# Reading a minibinder's interface with an Oceanithermus antitoxin domain

Our starting design is a helical minibinder of 75 residues. It lies against the antitoxin Xre/MbcA/ParS-like toxin-binding domain-containing protein from Oceanithermus. Every structure and binding effect here is a computed best guess, and none has been measured.

Target sequence: MLTPVKELRSKRGRYDTRRIADYLGIPLKQVAEATRVSRQLLYQHPDAPKAQARAAAIERIIADLQTLYGSPEAVRAWMKTPAPVFGDQTAWEMIRLEPQGLEAVEAYVENLKEGNP

Starting design: MSMEEFMREYGYLPSLIRQYAVRLETVEALKRNGGDAEKVAEELGYTVAEVRRYAAHAKQMFAALEVAREERAAQ

Predicted structure:
Amino acid sequence: MLTPVKELRSKRGRYDTRRIADYLGIPLKQVAEATRVSRQLLYQHPDAPKAQARAAAIERIIADLQTLYGSPEAVRAWMKTPAPVFGDQTAWEMIRLEPQGLEAVEAYVENLKEGNP
Amino acid sequence: MSMEEFMREYGYLPSLIRQYAVRLETVEALKRNGGDAEKVAEELGYTVAEVRRYAAHAKQMFAALEVAREERAAQ
């Protein structure tokens, strides 16, 4: 897919949270946790407005990591590997379960992009 | 091939290669020194804070790069 993000946006104008579930290989329930909405809402409305801000941030993290590491499988490994900085939680657990976890993961990925050791 | 050779061959950013090298040397030094960050800082010429920072995210980076290398080997 050469320009999938532009094509999807022109057709829908909103992020489809099933893309996150499919990309990460995880149940929609976890995407609902990560976007702070009910599973039932996302099941019926994968592009629900209430999920959009956090879905956009998660999509941005994924896109940045794919640019850095080169494949979806590498990104999935990154997201699912426990790290001491997260108290041995994964980045995906931080995003889902911690009140400031999305922001913490965003900050780290931004530092990684900037080349800071 | 080594991870650094893989990263150069497949065009990873020089900054990411440098981050990998720093994290690898730090983790290996921590293993040699039983996890003693002060000894590693003295050995490698880093501050203790740098040693801890370099090690803190190393597992995620290593896991991602190992998967990326395995995929290329399978193609």

The binder's helix 4 runs across the target's Tyr69, Ala74 and Trp78 and the loop from Thr81 to Val85. Helix 2 and the loop before it reach the target's Leu68, Tyr69, Leu112 and the tail ending in Pro117. Each mutant is built on, and compared with, the best design so far, which we call the template.

## The contact faces of helices 2 and 4

The binder's Ala64, in helix 4, rests on the target's Tyr69, Ala74 and Trp78. How would you characterise binding after A64V?

Prediction: greatly impaired. The binder shifts, putting Val64 against the target's Ala77, Trp78 and Thr81, and the binder's Tyr12 loses its hold on the target's Tyr69. A branched side chain probably cannot fit where the methyl group sat.

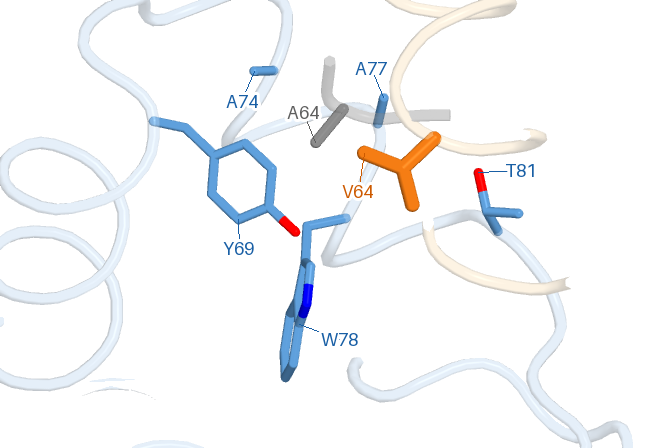
A64V beside the target's Tyr69, Ala74, Ala77, Trp78 and Thr81, with the old side chain gray, the new one orange and the target's residues blue. These views use one predicted model apiece and draw its polar contacts as dashes; the text goes by what most predictions agree on, which may be fewer bonds.

The binder's Arg23, in helix 2, touches the target's Pro117, while its Glu71, in helix 4, hydrogen-bonds to the target's Ser71 and meets Glu73. Is R23M with E71A enhancing, neutral or detrimental?

Prediction: strongly detrimental. No reliable placement of the binder emerges. Losing polar groups at both ends of the interface may be responsible, but we cannot divide the blame.

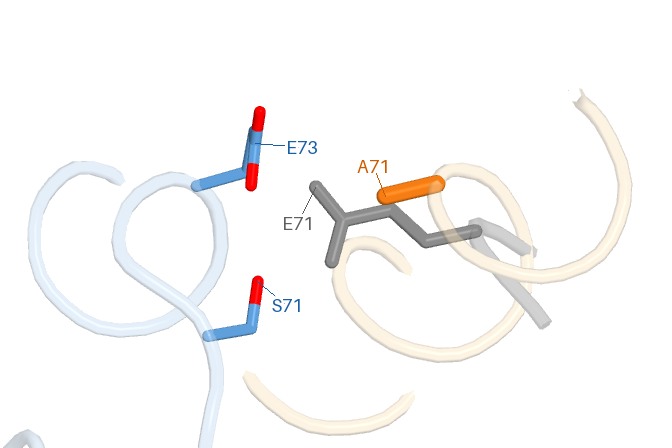
E71A near the target's Ser71 and Glu73.

Consider R23Q with V67F, where the binder's Val67, in helix 4, lies on the target's Glu73, Ala74 and Ala77. Does the pair raise, lower or preserve binding?

Prediction: it lowers it sharply. Gln23 makes no lasting contact, and Phe67 keeps the target's Glu73 and Ala77 but loses Ala74. The ring may be too bulky for this surface, though losing the arginine could matter as much.

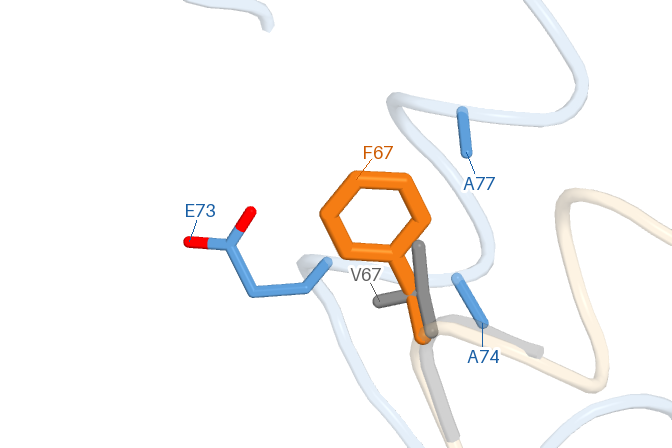
V67F against the target's Glu73, Ala74 and Ala77.

## Around the binder's position 60

The binder's Tyr10, in helix 1, has no stable contact with the target, whereas its Gln60, in helix 4, meets the target's Trp78 and Ala83. What is your verdict on Y10N with Q60P?

Prediction: beneficial, and this mutant becomes the template. Asn10 stays off the target, and Pro60 keeps the glutamine's partners. The binder's Tyr12 gains the target's Leu68, while its Leu16 loses Leu112. Proline usually strains a helix, but its compact nonpolar ring may suit this patch. Neither change can be credited alone.

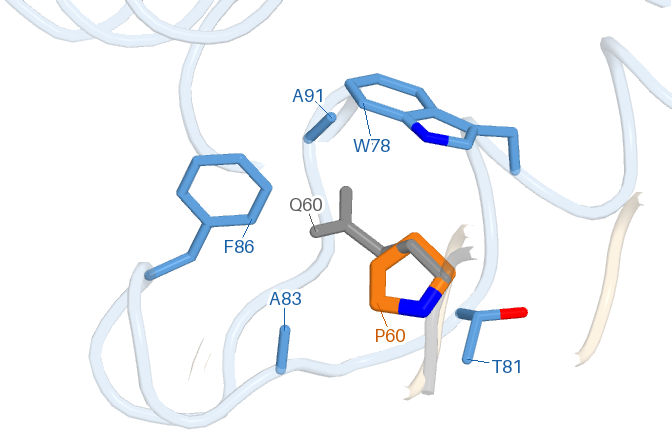
Q60P among the target's Trp78, Thr81, Ala83 and Phe86.

In helix 4, the binder's Tyr54 touches the target's Pro117, and its Pro60 sits on Trp78 and Ala83. Would Y54R with P60D hurt how the binder sticks?

Prediction: yes, it should hurt. Arg54 still reaches the target's Pro117, though the binder's Arg23 no longer does. Asp60 contacts the target's Trp78 and hydrogen-bonds to Tyr108. That bond may not repay the cost of placing a charge among aromatic rings, although Y54R could also contribute.

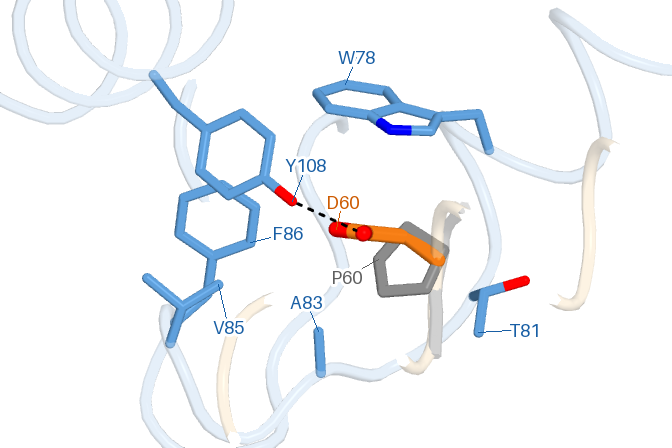
P60D near the target's Trp78, Ala83 and Tyr108.

## Helix 2 and the loop before it

In helix 2, the binder's Leu16 covers the target's Leu68 and Tyr69, and its Val22 grazes Pro117. What becomes of binding with L16Q and V22L?

Prediction: it is impaired. Leu22 settles on the target's Pro117, and Gln16 hydrogen-bonds to the backbone of Leu112 and Lys113. Meanwhile the binder's Tyr12 leaves the target's Tyr69. The new polar bonds plausibly fail to make up for the lost hydrophobic cover, though neither change is tested separately.

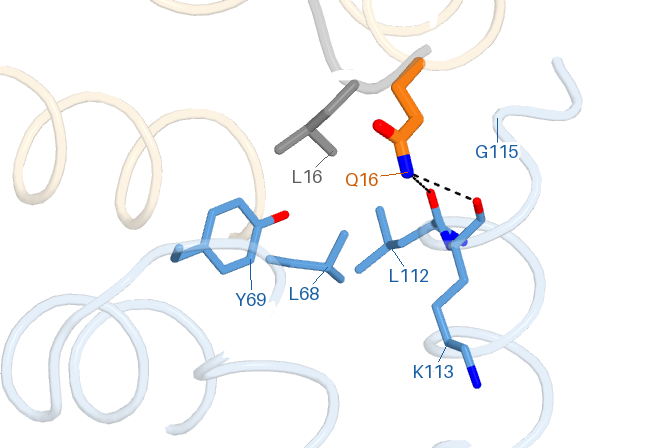
L16Q among the target's Leu68, Tyr69, Leu112 and Lys113.

The binder's Leu13, in the loop, only brushes the target's Leu68. Would you class L13Y as enhancing, neutral or detrimental?

Prediction: neutral, so the template stays. Tyr13 lies against the target's Thr67 and Leu68, but contact at this rim apparently adds little.

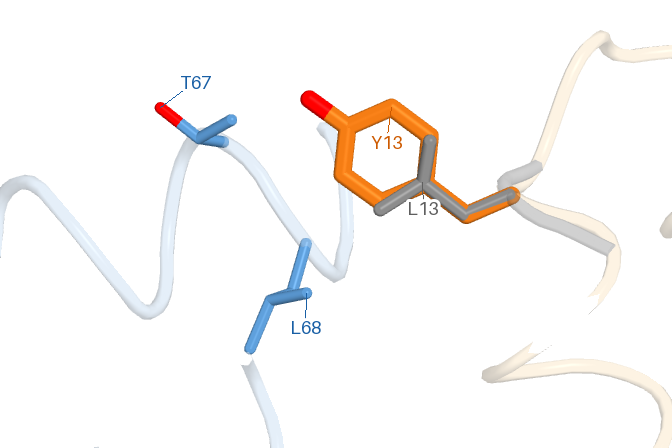
L13Y beside the target's Thr67 and Leu68.

In the same loop, the binder's Gly11 has no lasting contact, while its Tyr12 lies on the target's Leu68 and Tyr69 and hydrogen-bonds to the Tyr69 backbone. Does G11Y with Y12V raise, lower or preserve binding?

Prediction: it lowers it greatly. Tyr11 takes over those very interactions, and Val12 comes away from the target. The contacts do not explain the loss. Perhaps the loop must distort to present the ring from its new position.

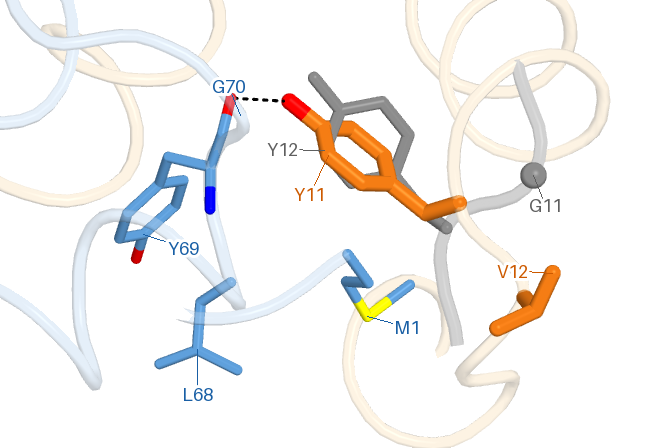
G11Y and Y12V near the target's Leu68 and Tyr69, with the old binder laid onto the new pose.

The binder's Gly11 is free of the target, and its Leu13 skims the target's Leu68. What is the verdict on G11M with L13V?

Prediction: detrimental. Neither new side chain holds the target, and the binder's Met61 and Arg23 lose the target's Tyr69 and Pro117, respectively. Both mutants that replace Gly11 fare worse, hinting that the loop needs glycine's backbone freedom, but each carries a second change.

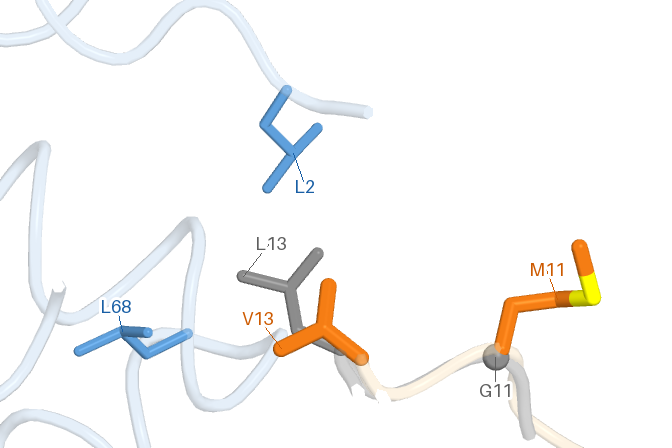
G11M and L13V with the target's Leu2 and Leu68.

## Along helix 4

The binder's Lys59 makes glancing contact with the target's Thr81 and Pro82. Would K59I hurt binding?

Prediction: yes, it is expected to hurt. Ile59 meets the target's Pro84, while the binder's Tyr12 loses Leu68. The contacts give no clear cause, though lysine may simply suit an exposed helical position better.

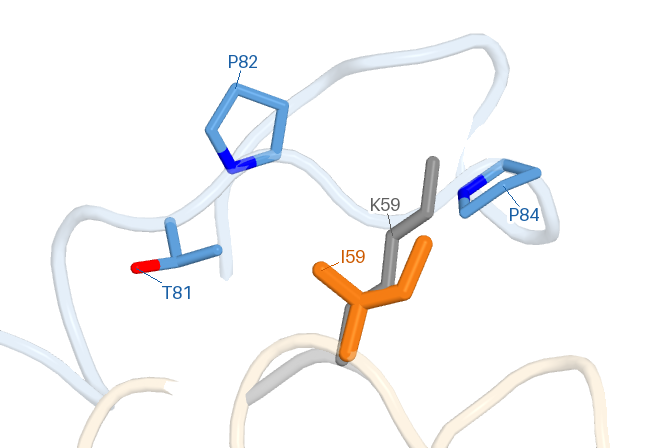
K59I beside the target's Thr81, Pro82 and Pro84.

The binder's Val67 sits on the target's Glu73, Ala74 and Ala77. How would you describe binding after V67Q?

Prediction: impaired. Gln67 keeps the target's Glu73 and Ala74 but loses Ala77. Taken with the Phe67 mutant, this suggests that the surface prefers a compact nonpolar side chain.

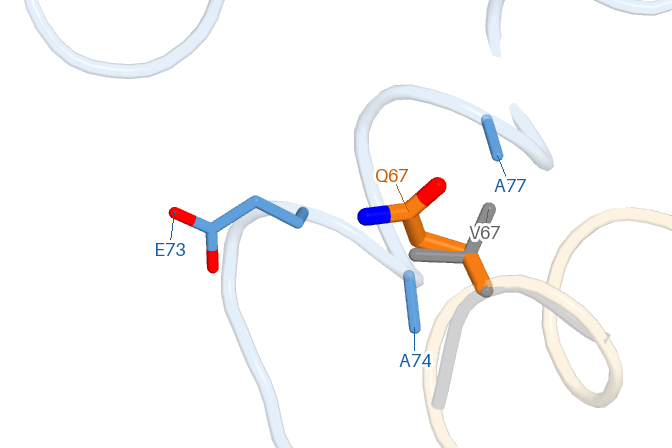
V67Q against the target's Glu73, Ala74 and Ala77.

The binder's His57 presses against the target's Val85 and Tyr108. Is H57G enhancing, neutral or detrimental for affinity?

Prediction: enhancing, and this mutant is the new template. Gly57 hardly reaches either residue, but the binder's Arg23 now hydrogen-bonds to the target's Tyr108. Removing the ring probably clears room for that bond, enough to outweigh glycine's usual cost in a helix.

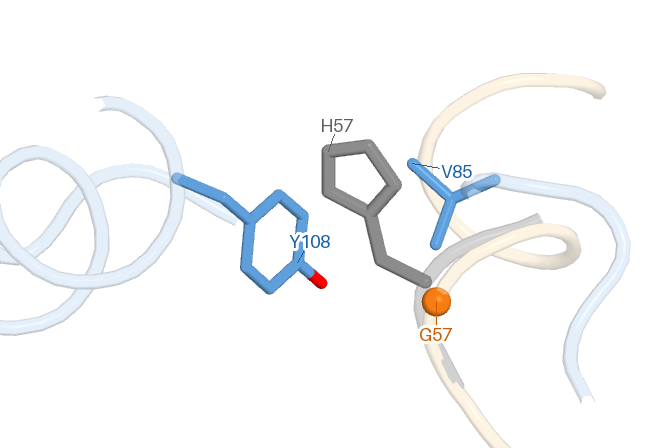
H57G next to the target's Val85 and Tyr108.

Consider A64W, with the binder's Ala64 still seated on the target's Tyr69, Ala74 and Trp78. Does it raise, lower or preserve binding?

Prediction: it lowers it severely. The complex has no dependable arrangement, presumably because an indole ring cannot fit between the closely apposed helices.

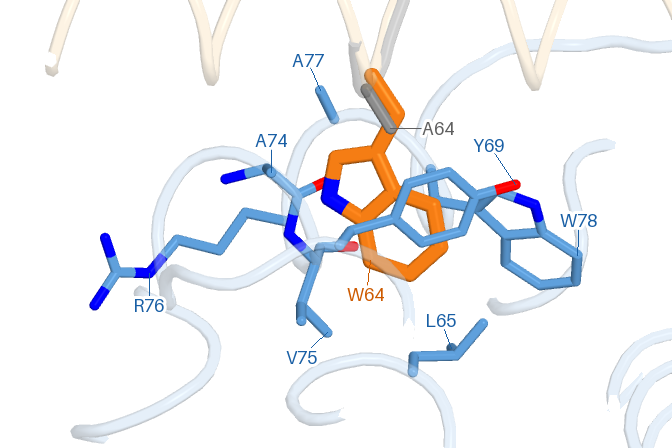
A64W laid onto the earlier design's pose, near the target's Tyr69, Ala74, Ala77 and Trp78.

The binder's Gly57 lightly touches the target's Val85 and Tyr108, and its Ala64 faces Tyr69, Ala74 and Trp78. What is your verdict on G57R with A64E?

Prediction: highly detrimental, with no trustworthy pose. Arginine would refill the cleared space, and glutamate would push a charge into a tight nonpolar site. Either might be enough to explain the result.

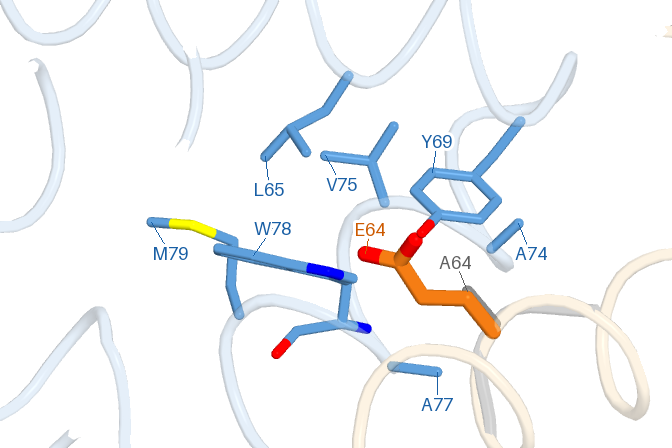
A64E laid onto the earlier design's pose, near the target's Tyr69, Ala74, Ala77 and Trp78.

## The target's tail and aromatic surface

The binder's Gln19, in helix 2, hydrogen-bonds to the backbone of the target's Leu112 and lies along Gly115, Asn116 and Pro117. Would Q19D hurt binding?

Prediction: no, there is likely no real effect, and we keep the template. The shorter Asp19 retains only the target's Pro117, so the lost interactions seem to contribute little.

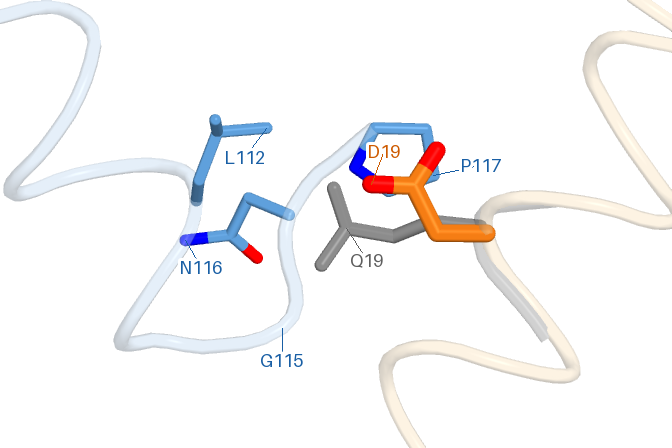
Q19D beside the target's Leu112, Gly115, Asn116 and Pro117.

The template now carries Pro60 and Gly57, and its Ala64 still meets the target's Tyr69, Ala74 and Trp78. How does binding respond to A64V in this setting?

Prediction: it is greatly impaired. This time no credible pose is found. The changes nearby seem to have created no spare room at position 64.

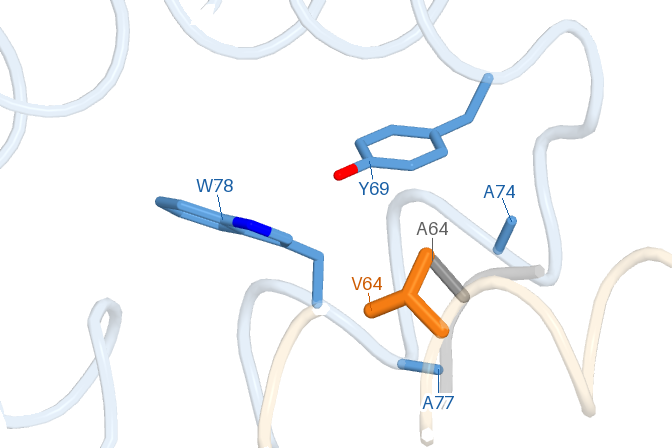
A64V near the target's Tyr69, Ala74, Ala77 and Trp78.

The binder's Pro60 nestles against the target's Trp78, Thr81 and Ala83. How would you classify P60F: enhancing, neutral or detrimental?

Prediction: detrimental. Phe60 loses the target's Thr81 while reaching Val85, Phe86 and Tyr108. The wider contact does not account for the decline. Proline's small size or its effect on the helix shape may matter more.

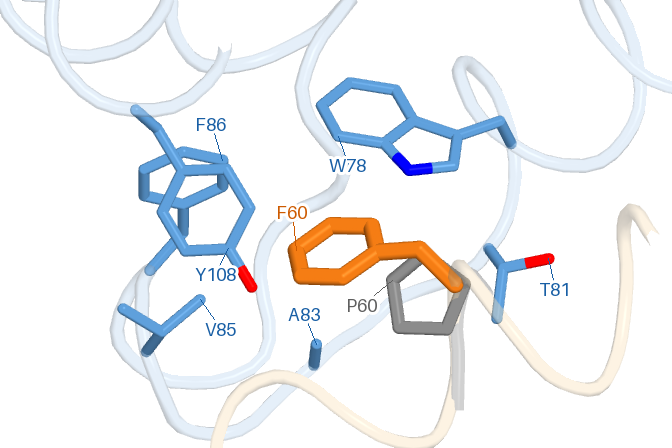
P60F among the target's Trp78, Thr81, Ala83, Val85, Phe86 and Tyr108.

The binder's Leu65, in helix 4, leans on the target's Tyr69. Does L65V raise, lower or preserve binding?

Prediction: it preserves it, and the template stands. Val65 still touches the target's Tyr69, although the binder's Tyr12 slips off Leu68. A smaller hydrophobic side chain appears sufficient here.

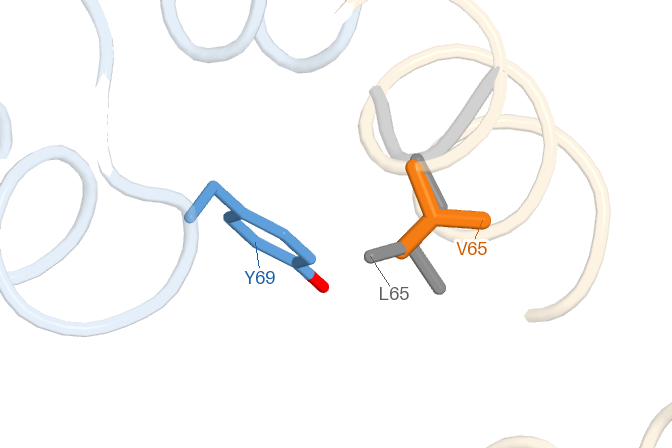
L65V against the target's Tyr69.

## The resulting design

The best design carries Y10N, Q60P and H57G. It has a confidently modelled interface and is predicted to bind far better than the starting design.

Final sequence: MSMEEFMRENGYLPSLIRQYAVRLETVEALKRNGGDAEKVAEELGYTVAEVRRYAAGAKPMFAALEVAREERAAQ

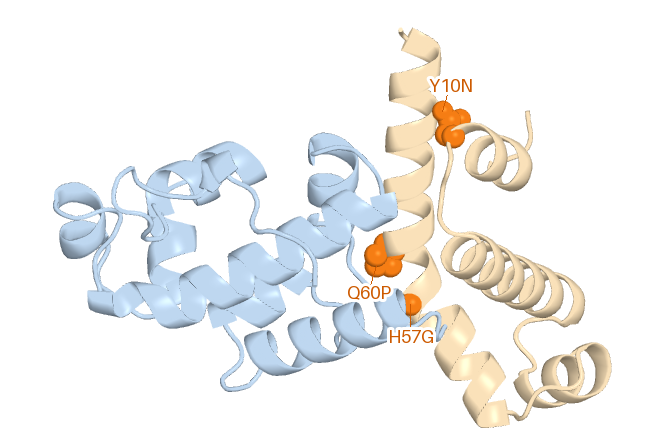
The whole final complex, with the target pale blue, the binder pale orange and the side chains that differ from the start as orange spheres.

## What this target wants

The predictions favor a close fit of helix 4 against the target's Tyr69, Ala74 and Trp78. The clearest requirement is alanine at the binder's position 64, where every larger replacement fares far worse. Compact nonpolar residues flank it best, with proline at 60 and valine at 67. Glycine at 57 appears to let the binder's Arg23 reach the target's Tyr108.

On less direct evidence, the predictions favor keeping the binder's Gly11, Tyr12 and Leu16 to present an aromatic ring and a hydrophobic side chain to the target's Leu68 and Tyr69. They also favor retaining Arg23 and Lys59, and perhaps Glu71 for its bond to the target's Ser71. The binder's positions 13, 19 and 65 each tolerate a substitution.

What the predictions discourage is added bulk or charge along the tightly fitted face of helix 4, even when the new side chain touches more of the target.